Helices that mix oily side chains with charged and polar ones pose an awkward chemical problem. A binder has to cover the greasy parts while paying for every polar group it pulls out of water. That was the kind of site on offer here, on a bacterial PKD domain-containing protein, and the binder was a 63-residue miniprotein. The structures and binding effects below may be plausible, but all were computed and none was measured.

The target sequence: MKFALLTLFSLAISLQLFGQKPNLEMRESKRVITLDDEKGGNTSVELRSVFTPAGTKKVGTEWVISGVKGKDWEFVKGDEKSDIIELSFKRVGNYSVSLNVTYAVKKTLKNGEIEEEEFDLSVDNDNFITVTNNLDELTQLHADSNFIKLVKRSGDYTVKEKYANDPTPYIFLAKGLYGVYRKDLKDPMIKDPFEEAITACATAIERDENGVFKMPIHKMWLNGFQLELLNNGVRYVLDEEDGYPVVYSNESKDKTAETLAEILDACESYSTITRNPMGIQLISAAVRYNNRDAKTANLIWKTEIPALLNLTDKEFESWTQADKDALRVGLILSAQALIKRDNSTVNVRPMLKKAEKWFEYDQEWIAFYEKKYNSFSEQ

The starting binder: MSRREKLEEKLEEIKEFIKELKADPEDRKELRLLIKLFFNDIFIDDDFDLDDEDVEFFVEKLR

Co-folded model of the target and the binder:
Amino acid sequence: MKFALLTLFSLAISLQLFGQKPNLEMRESKRVITLDDEKGGNTSVELRSVFTPAGTKKVGTEWVISGVKGKDWEFVKGDEKSDIIELSFKRVGNYSVSLNVTYAVKKTLKNGEIEEEEFDLSVDNDNFITVTNNLDELTQLHADSNFIKLVKRSGDYTVKEKYANDPTPYIFLAKGLYGVYRKDLKDPMIKDPFEEAITACATAIERDENGVFKMPIHKMWLNGFQLELLNNGVRYVLDEEDGYPVVYSNESKDKTAETLAEILDACESYSTITRNPMGIQLISAAVRYNNRDAKTANLIWKTEIPALLNLTDKEFESWTQADKDALRVGLILSAQALIKRDNSTVNVRPMLKKAEKWFEYDQEWIAFYEKKYNSFSEQ
Amino acid sequence: MSRREKLEEKLEEIKEFIKELKADPEDRKELRLLIKLFFNDIFIDDDFDLDDEDVEFFVEKLR
């Protein structure tokens, strides 16, 4: 009796010291699901809303899961408003889970009456539940740098019905082909490994409805592959004196036109290996404007500039670094082209203002503002 | 620069890579796999192939 009383008193003191504000936790039974486990029971996850202290009045619960209910996952237990749910996943992906709880706190009014005021708490877990097929063979071949065999084995997986909704075999095909290219490996069945890697990666991007490329290991590879194409195919140059990006030019008009055409081809290839092509499109527009194609350039700006003004910080932060770099360069190049077109800074100011917080510490961005943009804006 | 010195320069990048993946530092098999993947995905150098001793060097530094 006395020990139980002391324990209750110690708990009450702890709650008083730390429990002045409610706490919300999301608890999961697991975070990784393998779909091609023939045992079957491994496709579901239990999720719990844990709201403390237990005495606080909980008014409601809401779960939001990424993907498409009924297609990618379904409830096995509970619904969107239940404190405990169980989800069965049907498709490969990297799913985000959000939990929102509304609670009420009693408030004493000036006249001594008690009123309830409602508040919200949320837990947002991006990239939280990972759903995969078992591709251990491909993972091991990649880790062993066995790129030729990786290409062949990945190809075998791409044609099986079991993997029809899984972009991952195509990701490993692209990784293998890029490895063959980088190591200059020879195989008579692999004619043009770099171009074949682009095609495989583009197929993976097209099929990636549920964020497989958001997994850190695949995102990091994608960023590296995108940077290869951006830096070596989508060439821009820096102003010799001031160090901000400018569109390539050469004293020879023929060399300039030839090089700009190659850059546009690379822009087209890059656009197939990303879901965020805004930056590469802005680069393409600036290049086209400088290659006597103002009509196409203006169509691109008409589409992409409004889309930029609607881009959220959260969306931008989710991009690969290559896509972010492409946007920075594309804005700088397009701003120069648009200022030249309009003989005015008026039409570029909104897009540059939108993006400045993202690039304010980048040396190329700073150089553009200090050495180029500010001189225009004084006019 | 020696081969070992090149590997040691990458140690901080590998630590960040492993941390981002939330890998279990006590799972040696997982660490070996991730170290090999790091060098294949991030740092491809034509003169540079990891051997088993290089991999174990990083495993011990990451524990």

A script chose the mutations and made each one on the current lead, meaning the best design up to that point.

The first design carried D45->A, in a binder loop. The aspartate had no contacts that could be trusted, because the starting binder had no reliable placement on the target. With D45->A, the binder was expected to bind much more tightly, and it became the current lead. It now took up a defined position, with the backbone of A45 hydrogen-bonded to target R182. A backbone bond doesn't require alanine, so the benefit may have come from removing a charge in a very acidic loop, or from changing the shapes that loop preferred.

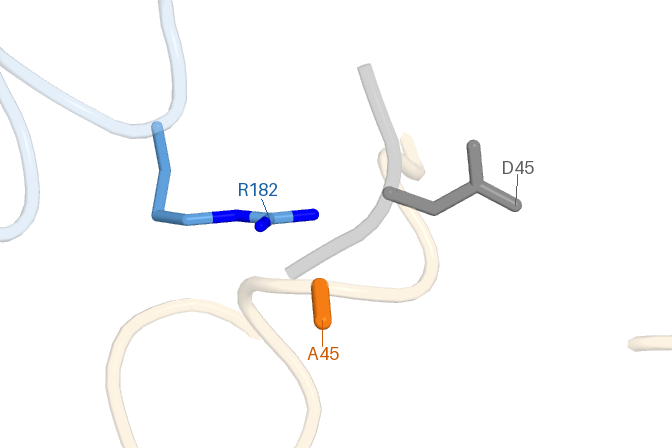
D45->A near target R182, with the old binder laid onto the new pose, the old side chain in gray, the new one in orange and the target in blue. Only one of the repeated predictions is pictured each time, with dashes for its possible hydrogen bonds; the text follows the consensus of the predictions, so the two can differ.

Next came E20->P, in the binder's first helix, where the glutamate rested against target P216. After this mutation, the binder was predicted to hold on about as tightly as the current lead, which stayed in place. The proline made no consistent contact, and binder L21 also came away from target P216. Elsewhere, binder N40 lost a backbone hydrogen bond to target H142, while binder K22 escaped the like charge of target R31. Those changes may have roughly cancelled.

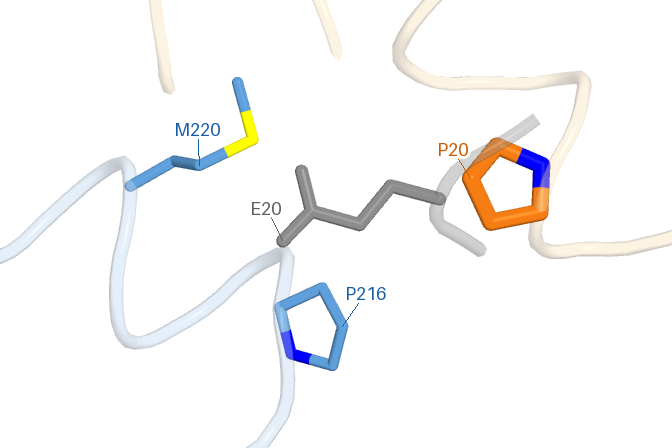
E20->P, shown with target P216 and M220.

D41->L changed a residue in the binder's second helix. The aspartate lay against target H142, K175 and W221 and formed a salt bridge with the lysine. One would expect this variant to bind far more weakly than the current lead. It no longer had a dependable position on the target. Either the lost salt bridge or the added bulk could have been responsible, and this design alone couldn't separate them.

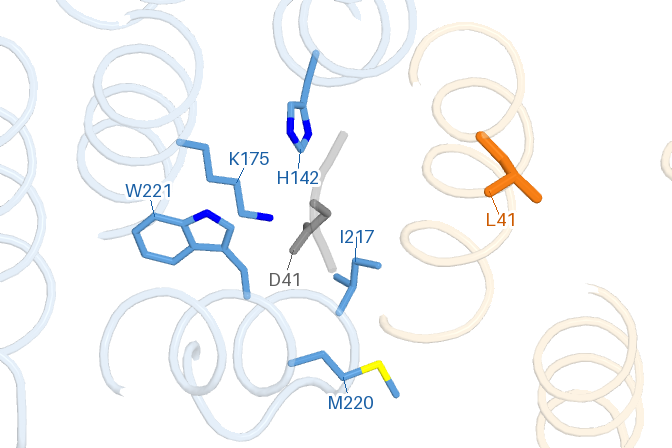
D41->L laid onto the earlier design's pose, among target H142, K175, I217, M220 and W221.

D41->S replaced the same aspartate, the salt-bridge partner of target K175. The serine variant probably bound more strongly, according to the prediction, and it took over as the current lead. S41 nestled against target M220 and W221 and made a backbone-to-backbone hydrogen bond with the tryptophan. Binder F17 gained contact with target P216 and I217, and binder F38 moved from target I217 to M220, although contacts with target F147 and Y178 were lost. So the salt bridge was dispensable. A small, neutral side chain seemed to let the binder settle better onto the hydrophobic surface.

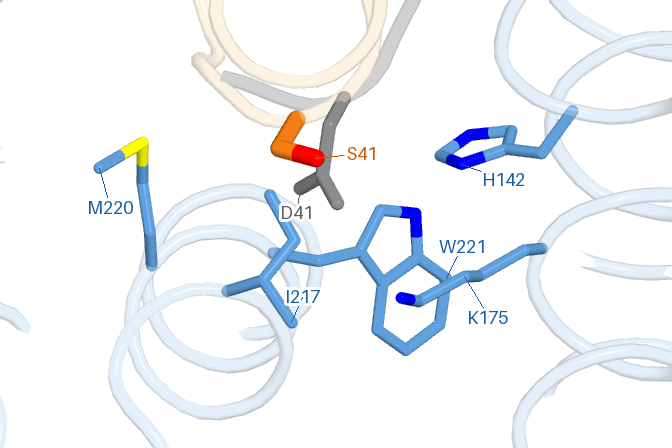
D41->S, shown with target H142, K175, I217, M220 and W221.

Farther back along the second helix, L37->I altered a leucine that touched target T139, H142, A143 and I217. This mutation was expected to weaken binding severely. No convincing bound arrangement remained. Isoleucine is as large and as greasy as leucine, which points to shape as the cause: it branches closer to the backbone, and may have fitted both the helix and the target less well.

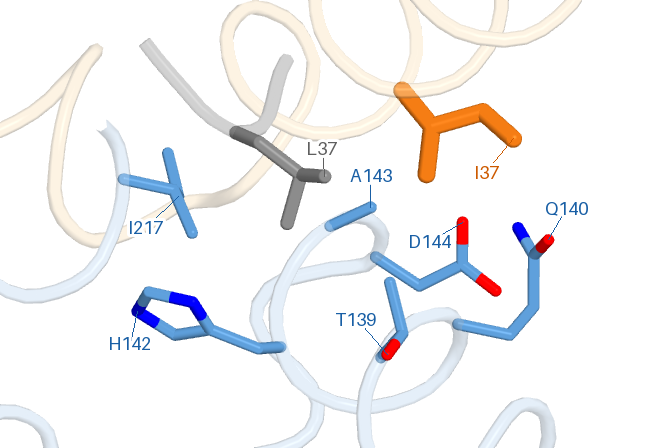
L37->I laid onto the earlier design's pose, beside target T139, Q140, H142, A143, D144 and I217.

In the binder loop, I44->M swapped a residue whose backbone was hydrogen-bonded to target R182. Versus the current lead, the methionine variant was predicted to be the stronger binder, and the mutation was carried forward along with D45->A and D41->S. The backbone bond stayed, and the new contacts all belonged to neighbors. Binder F43 reached target L227, while binder D47 leaned on target K183 and the backbone of binder F48 hydrogen-bonded to that same lysine. The methionine's own contacts didn't explain the gain, though its more flexible, unbranched side chain may have let the loop lie differently.

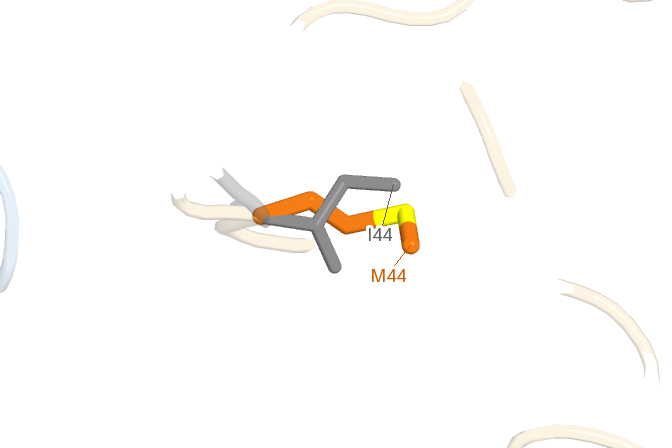
I44->M, with no target residue near enough to be drawn.

E20->L returned to the binder glutamate that sat against target P216. With this mutation, the binder was expected to bind about as tightly as before, so the current lead was kept. Leucine touched the same proline, while binder F17 lost its contact with it. A greasier side chain apparently brought no net advantage here.

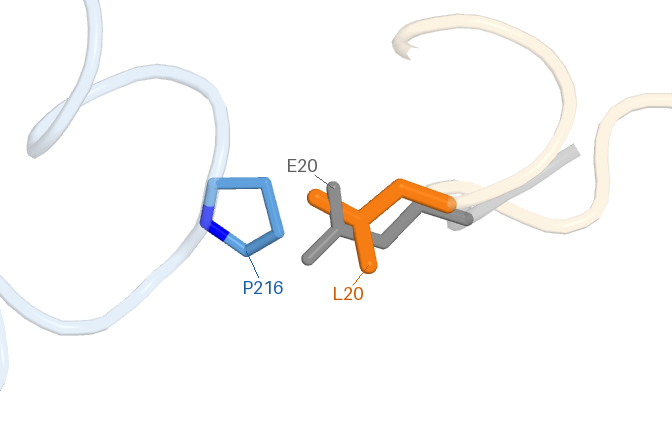
E20->L next to target P216.

L37->G removed the binder side chain that met target T139, H142, A143 and I217. After the mutation, the modelled binder held on more loosely than the current lead. Glycine only grazed target H142 and A143, and binder N40 lost its backbone hydrogen bond to that histidine. In exchange, binder L33 met target T139 and Q140, and binder K36 formed a salt bridge with target D144. These gains may have cushioned the loss of leucine's packing without replacing it.

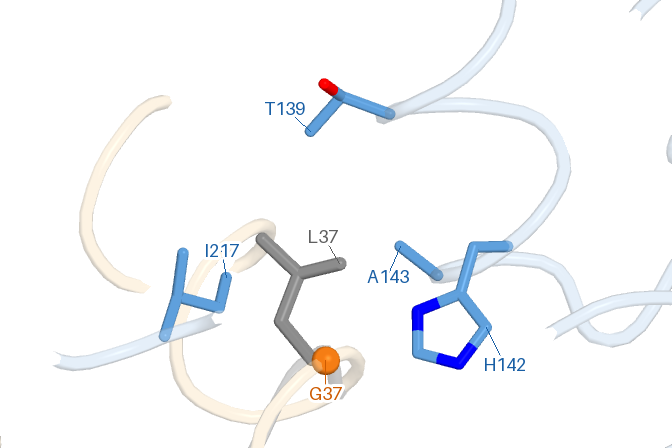
L37->G, shown with target T139, H142, A143 and I217.

S41->I changed the binder serine that lay against target M220 and W221. One would expect this variant to bind the target much more weakly than the current lead did. It couldn't be placed on the target with any certainty. As with leucine at this position, a bulky side chain probably lacked room, however hydrophobic its neighbors were.

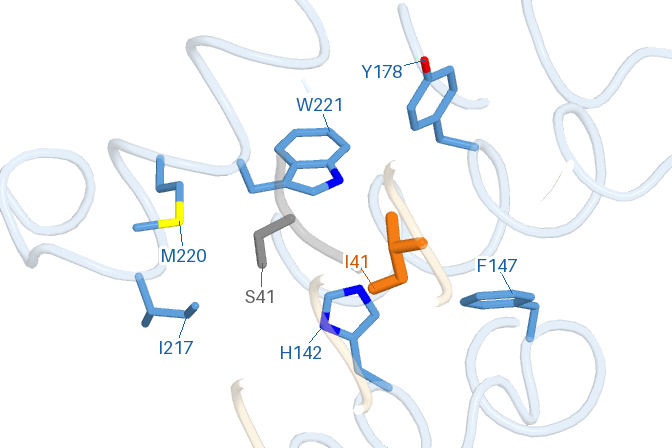
S41->I laid onto the earlier design's pose, among target H142, F147, Y178, I217, M220 and W221.

S41->D put the original aspartate in place of that serine beside target M220 and W221, this time with binder M44 present. Going by the prediction, the variant probably bound far less strongly. The aspartate recovered its salt bridge with target K175, hydrogen-bonded to target H142 and still touched W221. But binder F17 left target P216, binder F43 left target G224, and binder N40 lost its backbone bond to target H142. Satisfying the charge appeared to cost a better fit across the rest of the interface.

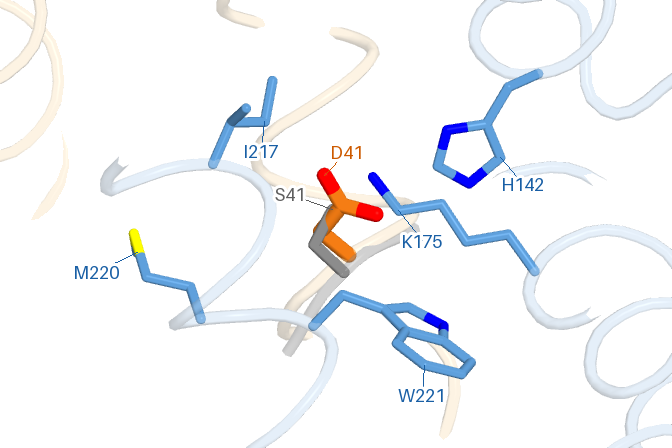
S41->D, shown with target H142, K175, I217, M220 and W221.

Next door, N40->I replaced a binder asparagine that lay against target H142, shared hydrogen bonds with it involving each residue's backbone, and also hydrogen-bonded to target S145. The mutation was expected to weaken binding greatly. The variant had no well-defined bound position. Isoleucine's side chain cannot make hydrogen bonds, so losing part of this polar network was a likely cause, perhaps compounded by its branched shape.

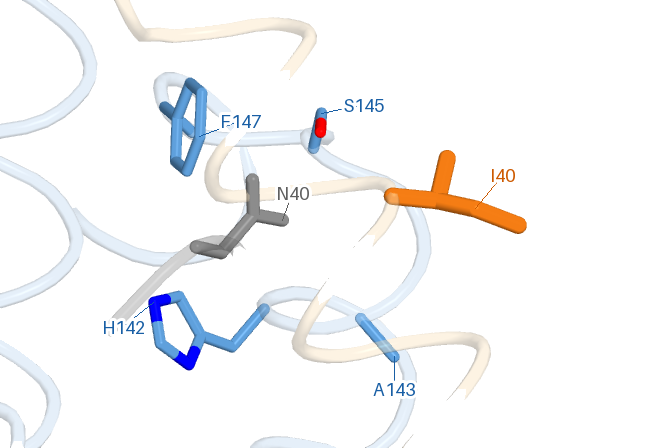
N40->I laid onto the earlier design's pose, near target H142, A143, S145 and F147.

L37->N put a polar amide where the binder leucine contacted target T139, H142, A143 and I217. Versus the current lead, this variant was computed to be much the weaker binder. The asparagine hydrogen-bonded to target H142 and touched A143, but the binder as a whole shifted. The backbone bonds from binder N40 to target H142 and from binder M44 to target R182 disappeared, as did the contact between binder F43 and target L227. A new hydrogen bond was seemingly a poor trade for leucine's hydrophobic fit.

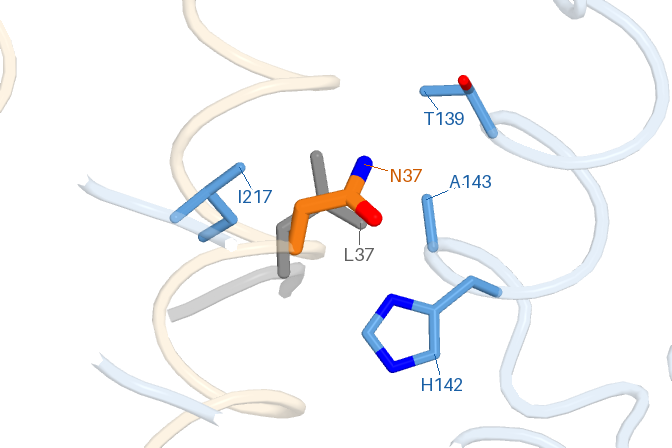
L37->N, shown with target T139, H142, A143 and I217.

D47->E lengthened a binder loop residue that rested on target K183 and formed a salt bridge with it. After this mutation, the binder was predicted to hold on far more loosely than the current lead. The glutamate found no lasting partner, and the binder moved. It picked up contacts with target T139, A143 and D144, but binder F17 left target P216, binder F43 left target G224, and binder N40 lost its backbone bond to target H142. Since the charge was unchanged, the pairing with the lysine likely depended on aspartate's shorter reach.

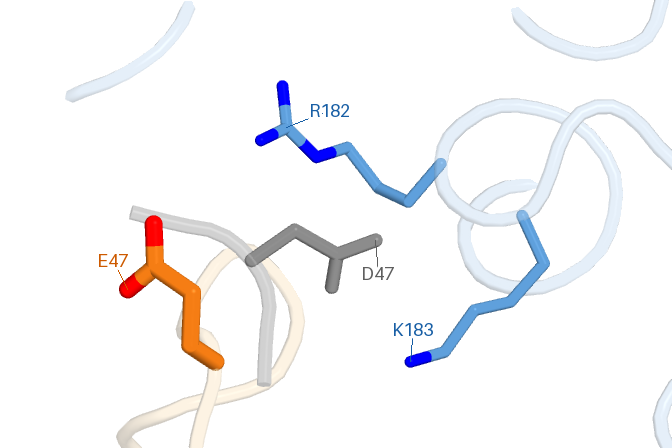
D47->E beside target R182 and K183.

S41->L placed leucine where the binder serine touched target M220 and W221. With this mutation, the binder was expected to bind far less tightly. No reliable complex emerged, just as when leucine had replaced aspartate here. Because serine had no salt bridge to lose, crowding became the more persuasive explanation.

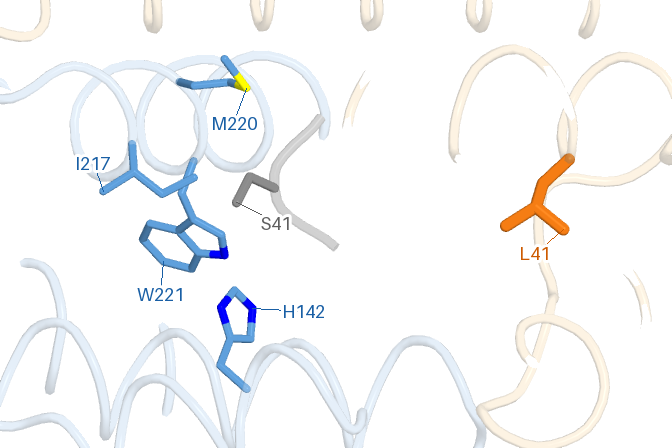
S41->L laid onto the earlier design's pose, among target H142, I217, M220 and W221.

E20->D shortened the binder glutamate in contact with target P216. One would expect this variant to bind about as tightly as the current lead, and it wasn't adopted. Aspartate kept the contact with the proline. Together with the other substitutions at binder position 20, this suggested that the target asked little of that side chain.

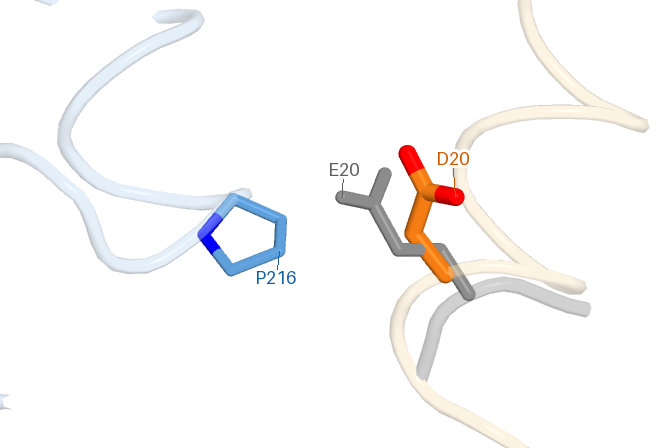
E20->D next to target P216.

The best design overall combined D45->A, D41->S and I44->M. It had a confidently modelled interface and was predicted to bind far better than the starting binder.

Its sequence: MSRREKLEEKLEEIKEFIKELKADPEDRKELRLLIKLFFNSIFMADDFDLDDEDVEFFVEKLR

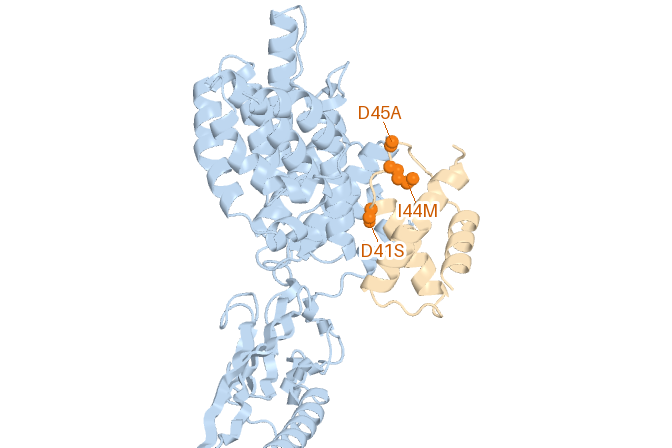
The whole final complex, with the target in pale blue, the binder in pale orange and the side chains that differ from the start as orange spheres.

For this target, the predictions favored a closely fitted second helix in the binder. Position 37 did best with leucine against target T139, H142, A143 and I217. Position 40 favored asparagine, hydrogen-bonded to target H142 and S145, and position 41 favored a small, neutral serine beside target M220 and W221. Around them, binder F17, L21, F38, I42 and F43 covered the target helix from P216 to E228, although none of them was tested by mutation.

In the binder loop, the predictions favored methionine at 44, alanine at 45 and aspartate at 47, with backbone hydrogen bonds to target R182 and K183 and salt bridges from binder D47 and D49 to that lysine. Binder position 20 accepted everything tried. The changes to avoid, on this computed evidence, were bulk or negative charge at 41, a hydrophobic swap such as isoleucine at 40, a longer acid at 47, and a tiny, polar or differently branched residue at 37.